# Designing a nanobody against a helix-turn-helix protein

The target is a helix-turn-helix type 11 domain-containing protein from Candidatus Roizmanbacteria.

Target sequence: MVTNTARKIQEYLIVHKQVTSKQLSEYLGISRQALFRHLPKLLAEGKIGKIGKPPVVFYQPPQRTYGREPVGNN

Starting nanobody, numbered sequentially like the target: QVQLVESGGGLVQAGGSLRLSCAASGIEYDYFLMAWYRQDPGKQRALVARISYFGLTEYDDSVKGRFTISRDNAKNTVHLQMNSLKPEDTAVYYCNAFNFDKGKDYWGQGTQVTVSS

Predicted structure:
Amino acid sequence: MVTNTARKIQEYLIVHKQVTSKQLSEYLGISRQALFRHLPKLLAEGKIGKIGKPPVVFYQPPQRTYGREPVGNN
Amino acid sequence: QVQLVESGGGLVQAGGSLRLSCAASGIEYDYFLMAWYRQDPGKQRALVARISYFGLTEYDDSVKGRFTISRDNAKNTVHLQMNSLKPEDTAVYYCNAFNFDKGKDYWGQGTQVTVSS
Repeated sequence: MVTNTARKIQEYLIVHKQVTSKQLSEYLGISRQALFRHLPKLLAEGKIGKIGKPPVVFYQPPQRTYGREPVGNN
Repeated sequence: QVQLVESGGGLVQAGGSLRLSCAASGIEYDYFLMAWYRQDPGKQRALVARISYFGLTEYDDSVKGRFTISRDNAKNTVHLQMNSLKPEDTAVYYCNAFNFDKGKDYWGQGTQVTVSS
């Protein structure tokens, strides 16, 4: 089941591109502990991405949603 | 079948207001970011405003403070309130729906906005 928190994470990353867990927890108004209950499932399902190594890790949207939208017929 | 139908465009004097509306059908509401883009002759479509399902907004710097995007999730409609219009705002405006779960964009046919001096 996709929670409202999970959807909020996905939307935030699409708008803000690359952010830290601190930025995510501050946006959501939840603890880092609570945030980390959501991130592993989203990553495993390919709904969000991650780049970098501890202690500096960024979360981002999946590759397809990164960048500008193309011009043309739809 | 996904359909986006824009309305509310037209001719208005500088300093005036218009309200654009977009009705979406055939989409899964929870996974869509809704947006308005504009297109000038010979240019690519450019983001004007975007709104997420939970109300996170993003605006192009040129429209901040003058335009307001809003969304009714129950009706799956999106609106762009355009105030203090300038001749530079003249363009074709397109409604966009982006399904972030599927990675797919959908586009309306566009509505003309013309601001006369």

All structures and binding effects described here are computed predictions, not measurements.

## The aromatic residues of CDR2 and CDR3

Candidate 1 makes Y53W/F54V/F98Q/F100V in the starting nanobody, our first parent. In CDR2, Y53 and F54 make backbone hydrogen bonds to target E11, and F54 lies against N4, R7, K8 and E11. In CDR3, F98 touches target T65, while F100 covers Q10, E11 and I14. By the model's reckoning, the variant is a far weaker binder than the parent. It has no reliable pose, perhaps because so much aromatic surface disappears at once.

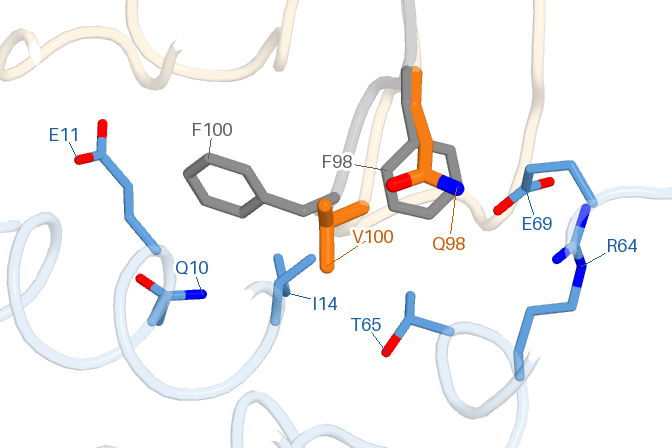
F100V and F98Q are laid onto the parent's pose near target Q10, E11, I14 and T65, with old side chains gray, new ones orange and target residues blue. In every panel, a dashed line is a polar contact in that particular model; the text follows the consensus of the predictions, so the two can differ.

Candidate 2, F54K/F98N/D101W, changes two of the same rings and CDR3's D101, which forms a salt bridge with target K47. The binder bearing these mutations is predicted to stick far worse than the parent. Its placement is uncertain, but a lysine at 54 could be repelled by target R7 and K8.

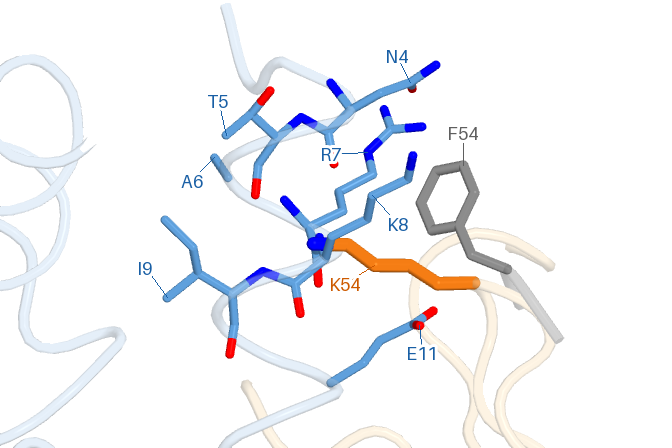
F54K is overlaid on the parent's pose beside target N4, R7, K8 and E11.

Candidate 3, Y31F/F54L/F98L/F100H, alters the three interface phenylalanines and CDR1's Y31, which grazes target V2. When these mutations are introduced, the modelled complex is much weaker. No clear pose emerges; hydrophobicity alone may not replace the rings at 54 and 98, though the other mutations could be responsible.

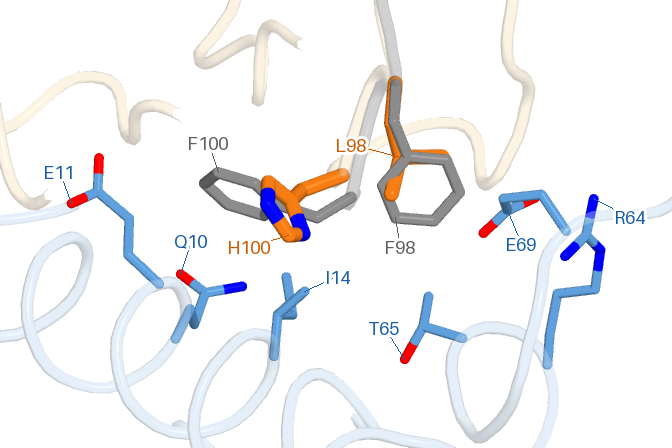
F100H and F98L are superimposed on the parent's pose near target Q10, I14 and T65.

Candidate 4 is D30V/Y53L/D101N/G103K. D30 in CDR1 pairs with target R7, Y53 bonds to E11, D101 pairs with K47, and G103 in CDR3 brushes R64. The model rates this variant a far weaker binder than the parent and cannot place it reliably. Removing two acids and adding a lysine may suit this basic patch poorly.

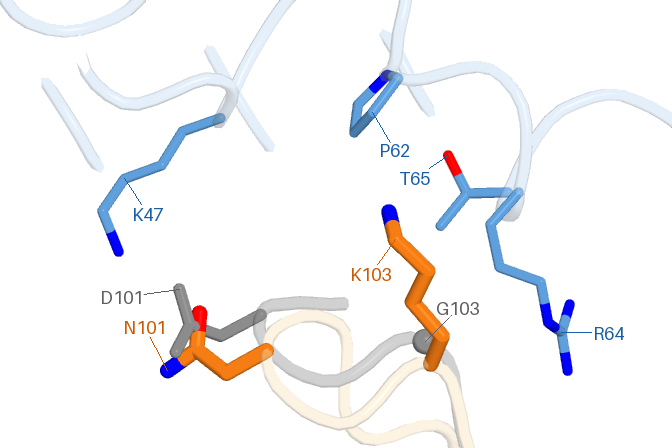
D101N and G103K appear on the parent's pose by target K47, P62 and R64.

Candidate 5 is S52T/F98Y. S52 in CDR2 touches and hydrogen-bonds to target E11, and F98 rests on target T65. The binder bearing this pair is predicted to stick better, and it becomes the parent.

T52 keeps the E11 contacts, while Y98 adds a hydrogen bond to the backbone of target T65 and reaches Y66. The pose shifts, bringing binder R45 to target E69 and binder R50 to target I14, but breaking the salt bridges of D30 and D101. Both mutations preserve the old chemistry while adding a small group, which may explain the gain.

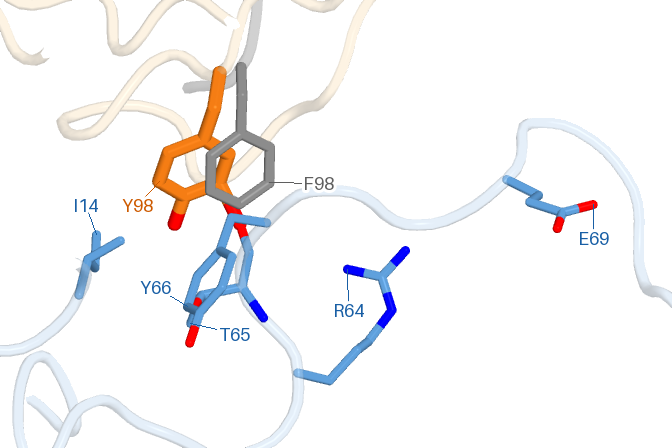
F98Y is shown with target I14, T65 and Y66.

## Around target E11 and I14

Candidate 6 is L33M/T52I/Y98I/D105N. L33 in CDR1 touches target I14, T52 bonds to E11, Y98 to T65, and D105 in CDR3 to the backbone of G67 and R68. With these mutations, the computed complex is far weaker. It lacks a dependable pose, plausibly because the hydroxyls at 52 and 98 are both gone.

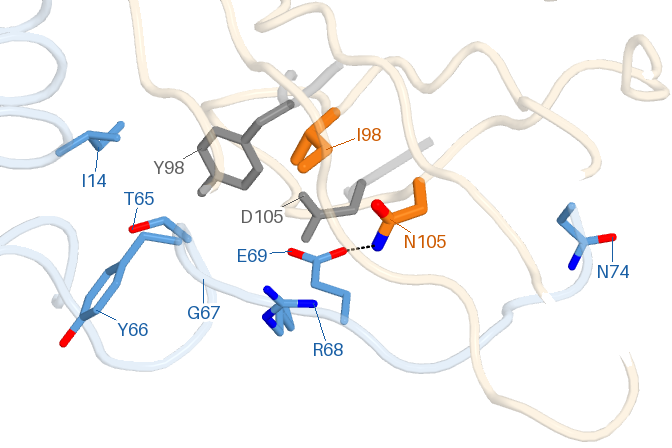
D105N and Y98I are shown near target T65, Y66, G67 and R68.

Candidate 7, L33R/G55L, replaces the leucine on target I14 and a CDR2 glycine that skims target E11. By the model's estimate, it binds far more weakly than the parent. Without a trustworthy pose, we can only suspect that a charge beside I14, or bulk in place of glycine, fits badly.

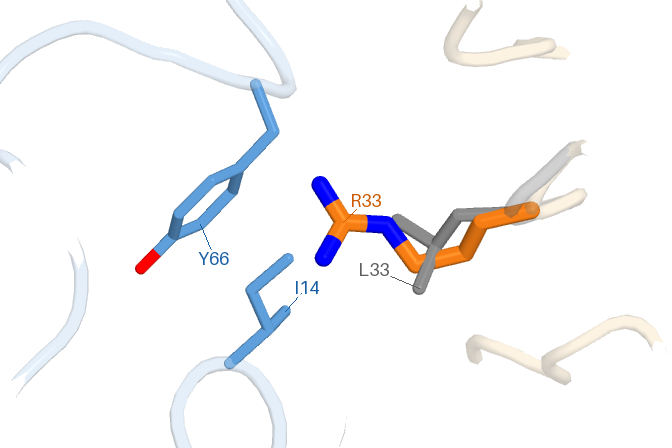
L33R is laid onto the parent's pose beside target I14 and Y66.

Candidate 8 is R50Y/F100K. R50 in CDR2 rests on target I14 and Y66, close to the like-charged K17, and F100 covers target Q10, E11 and I14. This binder is expected to stick much worse than the parent. Its pose is unresolved; lost packing around I14 may outweigh any relief of repulsion.

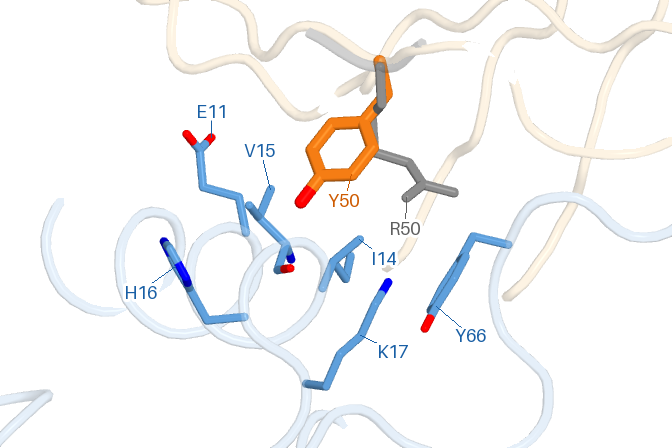
R50Y is overlaid on the parent's pose near target I14, K17 and Y66.

Candidate 9 is Y53F/F100L/K102D. Y53 makes its backbone bond to target E11, F100 sits as before, and K102 in CDR3 has no lasting partner. When these mutations are introduced, the predicted complex is tighter, and all three pass into the new parent.

F53 keeps the backbone bond, L100 settles against target R7 and Q10, and D102 remains unpaired. Binder D101 and G103 gain backbone hydrogen bonds to target K47 and R64, while those from R45 to target E69 and Y98 to target T65 go. These exchanges do not clearly explain the gain, although a more negative CDR3 may suit its basic neighbours.

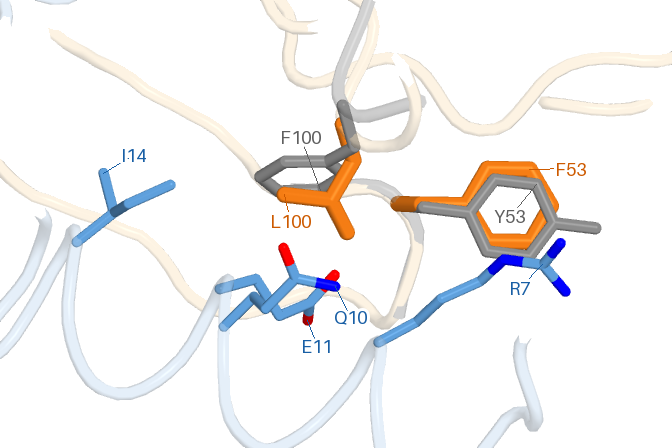
F100L and Y53F are shown with target R7, Q10, E11 and I14.

Candidate 10, T52R/F54P/L100I, changes two residues bonded to target E11 and the leucine on target R7 and Q10. The model judges it a far weaker binder than the parent and finds no convincing pose. Proline lacks a backbone NH and arginine is much longer than threonine, so the hold on E11 probably suffers.

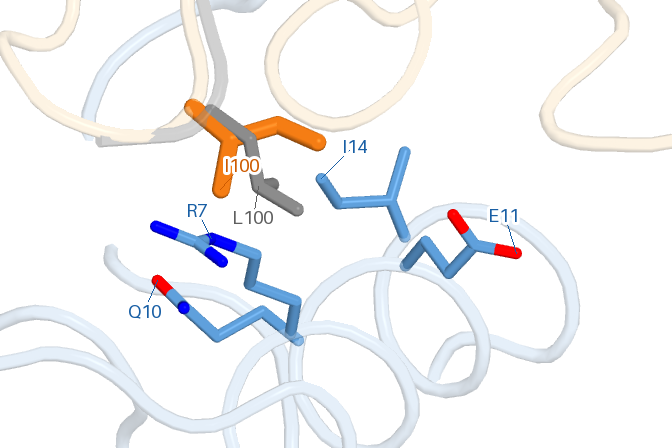
L100I is superimposed on the parent's pose by target R7 and Q10.

Candidate 11 is Y31W/L33I/T52Y/D105Y. In this parent, Y31 hydrogen-bonds to target N4 and R7, L33 touches I14, T52 bonds to E11, and D105 holds G67 and R68. The binder carrying these mutations is predicted to stick far worse.

The pose shifts: W31 bonds to target E11, Y52 lies against it without a hydrogen bond, I33 loses contact, and Y105 moves to target P70 and N74. The salt bridges from binder D105 and E58 to target R68 and K17 vanish. The larger rings seem to gain packing at the expense of better-matched polar contacts.

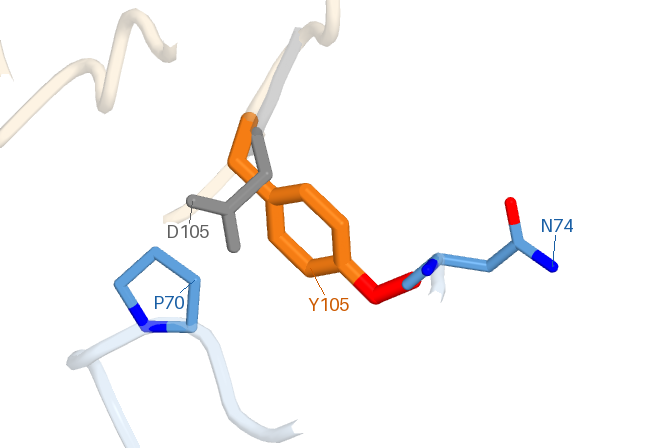
D105Y is shown near target P70 and N74, with the parent laid onto the new pose.

## The flanks of CDR2 and the neighbouring loops

Candidate 12 is Y31L/G55N/L56M. Y31 bonds to target N4 and R7, G55 skims E11, and L56 in CDR2 nestles against Y12, V15 and Y27. With these mutations in place, the modelled complex is weaker than the parent's. L31 only grazes target R7, N55 finds no steady partner, and M56 trades target V15 for E11. Poorer hydrophobic packing may outweigh new salt bridges from binder D101 and D105.

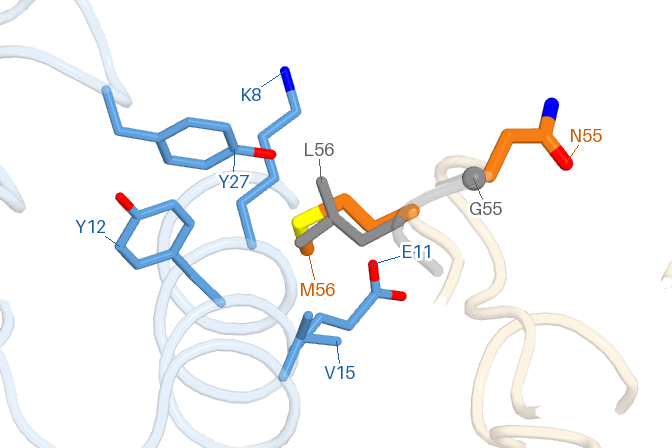
L56M and G55N are shown with target E11, Y12, V15 and Y27.

Candidate 13, R50Y/F54I, replaces the arginine on target I14 and the ring against target N4, R7, K8 and E11. By the model's reckoning, it is a much weaker binder than the parent. No pose is secure, but branched isoleucine may fit poorly where a flat ring lay, and R50Y may contribute too.

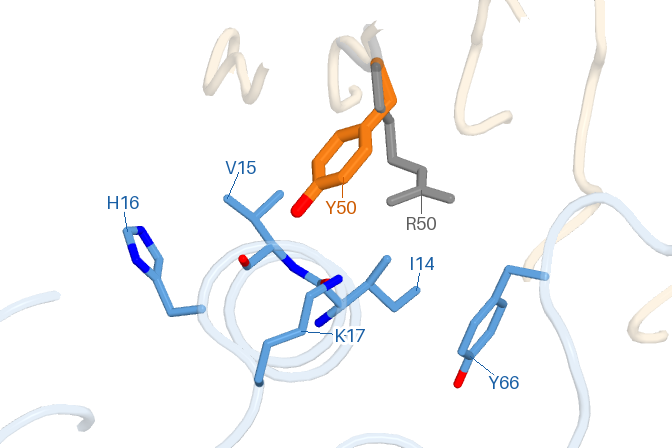
R50Y appears on the parent's pose beside target I14, V15 and K17.

Candidate 14 is Y31H/T57I/G103R. Y31 bonds to target N4 and R7, T57 in CDR2 brushes V15, and G103 makes a backbone bond to R64. This binder is predicted to stick about as well as the parent, which is retained. H31 still bonds to target R7, I57 stays peripheral, and R103 bonds to the backbone of target G46 instead. Gains and losses appear to cancel.

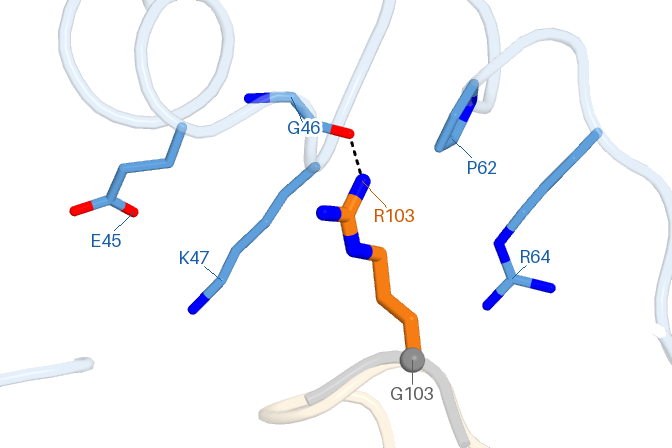
G103R is shown among target G46, K47, P62 and R64.

Candidate 15, R50L/L56W, alters the arginine on target I14 and the leucine on target Y12, V15 and Y27. When the pair is introduced, the computed complex is far weaker. The binder cannot be placed with confidence; tryptophan may be too large for leucine's site, or the arginine may be missed.

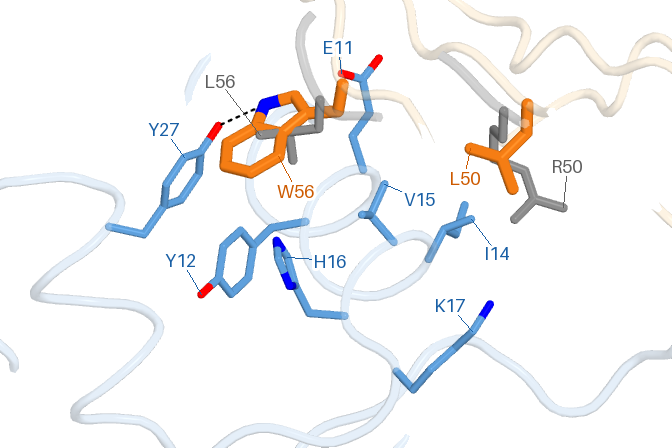
L56W and R50L are shown near target Y12, I14, V15, K17 and Y27.

Candidate 16 is Y31N/L33V/F54H/G103L. Y31 bonds to target N4 and R7, L33 touches I14, F54 lies along the helix from N4 to E11, and G103 bonds to R64. The model rates the variant a stronger binder than the parent, which it replaces.

In a shifted pose, H54 keeps the backbone bond and the packing on target K8 and E11, and adds hydrogen bonds to N4 and E11. L103 leans on target K47 and P62, and binder D30 and D101 regain their salt bridges. N31 and V33 make only glancing contact. A flat ring that also hydrogen-bonds plausibly suits this polar helix, though no mutation is tested alone.

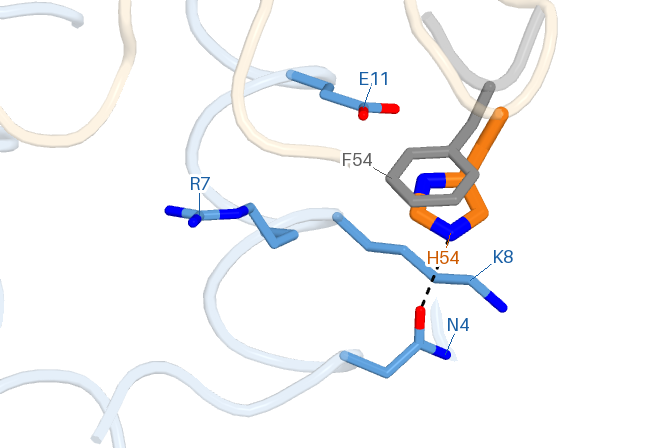
F54H is shown against target N4, R7, K8 and E11.

Candidate 17 is D30E/F53W/L56A/L100S. D30 pairs with target R7, F53 bonds to E11, L56 covers E11, Y12, V15 and Y27, and L100 holds Q10. The binder bearing these mutations is expected to stick far worse than the parent. It has no reliable pose, perhaps because shrinking both leucines removes too much packing.

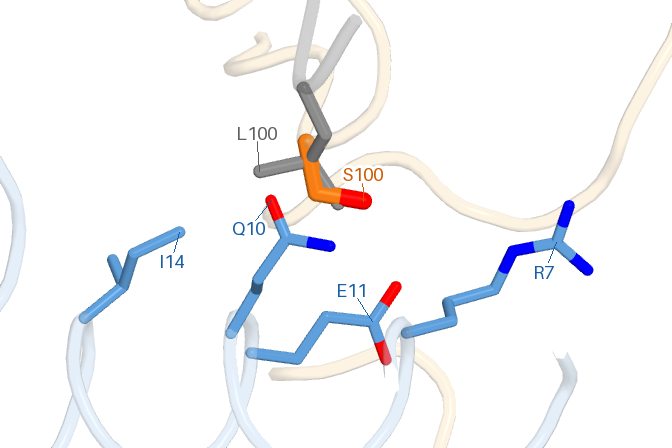
L100S is shown near target R7, Q10, E11 and I14.

## The interface as a whole

The best design is candidate 16, which accumulates Y31N/L33V/S52T/Y53F/F54H/F98Y/F100L/K102D/G103L. It has a confidently modelled interface and is predicted to bind far better than the starting nanobody.

Final sequence: QVQLVESGGGLVQAGGSLRLSCAASGIEYDNFVMAWYRQDPGKQRALVARITFHGLTEYDDSVKGRFTISRDNAKNTVHLQMNSLKPEDTAVYYCNAYNLDDLKDYWGQGTQVTVSS

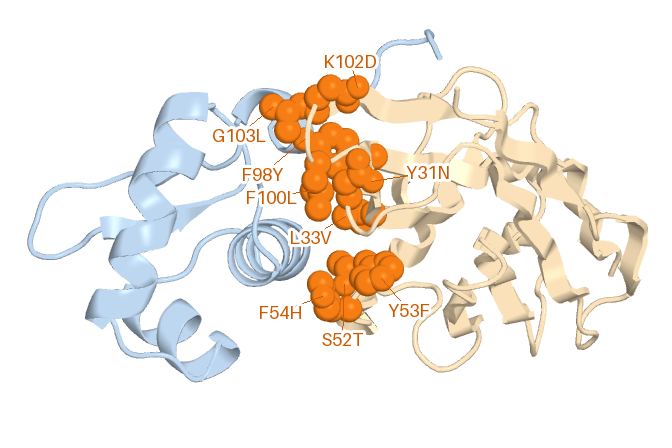
The final complex has the target in pale blue, the binder in pale orange and the side chains that differ from the start as orange spheres.

Because mutations always come in groups, preferences at single positions are inferences. In CDR2, the predictions favor a grip on target E11: a small hydroxyl side chain at binder position 52, backbone hydrogen bonds at 53 and 54, and a flat ring at 54, histidine in the best design. Alongside, they favor leucine at 56 against target Y12, V15 and Y27, with binder R50 on target I14 and binder E58 paired with target K17.

In CDR3, they favor an aromatic residue at 98, such as tyrosine, against target I14 and T65, and leucines at 100 and 103 against target Q10 and against K47 and P62, respectively. Aspartates at binder positions 30 and 101 complement target R7 and K47, although those salt bridges come and go among the improved designs.

The predictions disfavor combinations that put bulk at 52, remove the ring at 54 or 98, replace the binder's R50, G55 or L56, or place a polar or beta-branched residue at 100.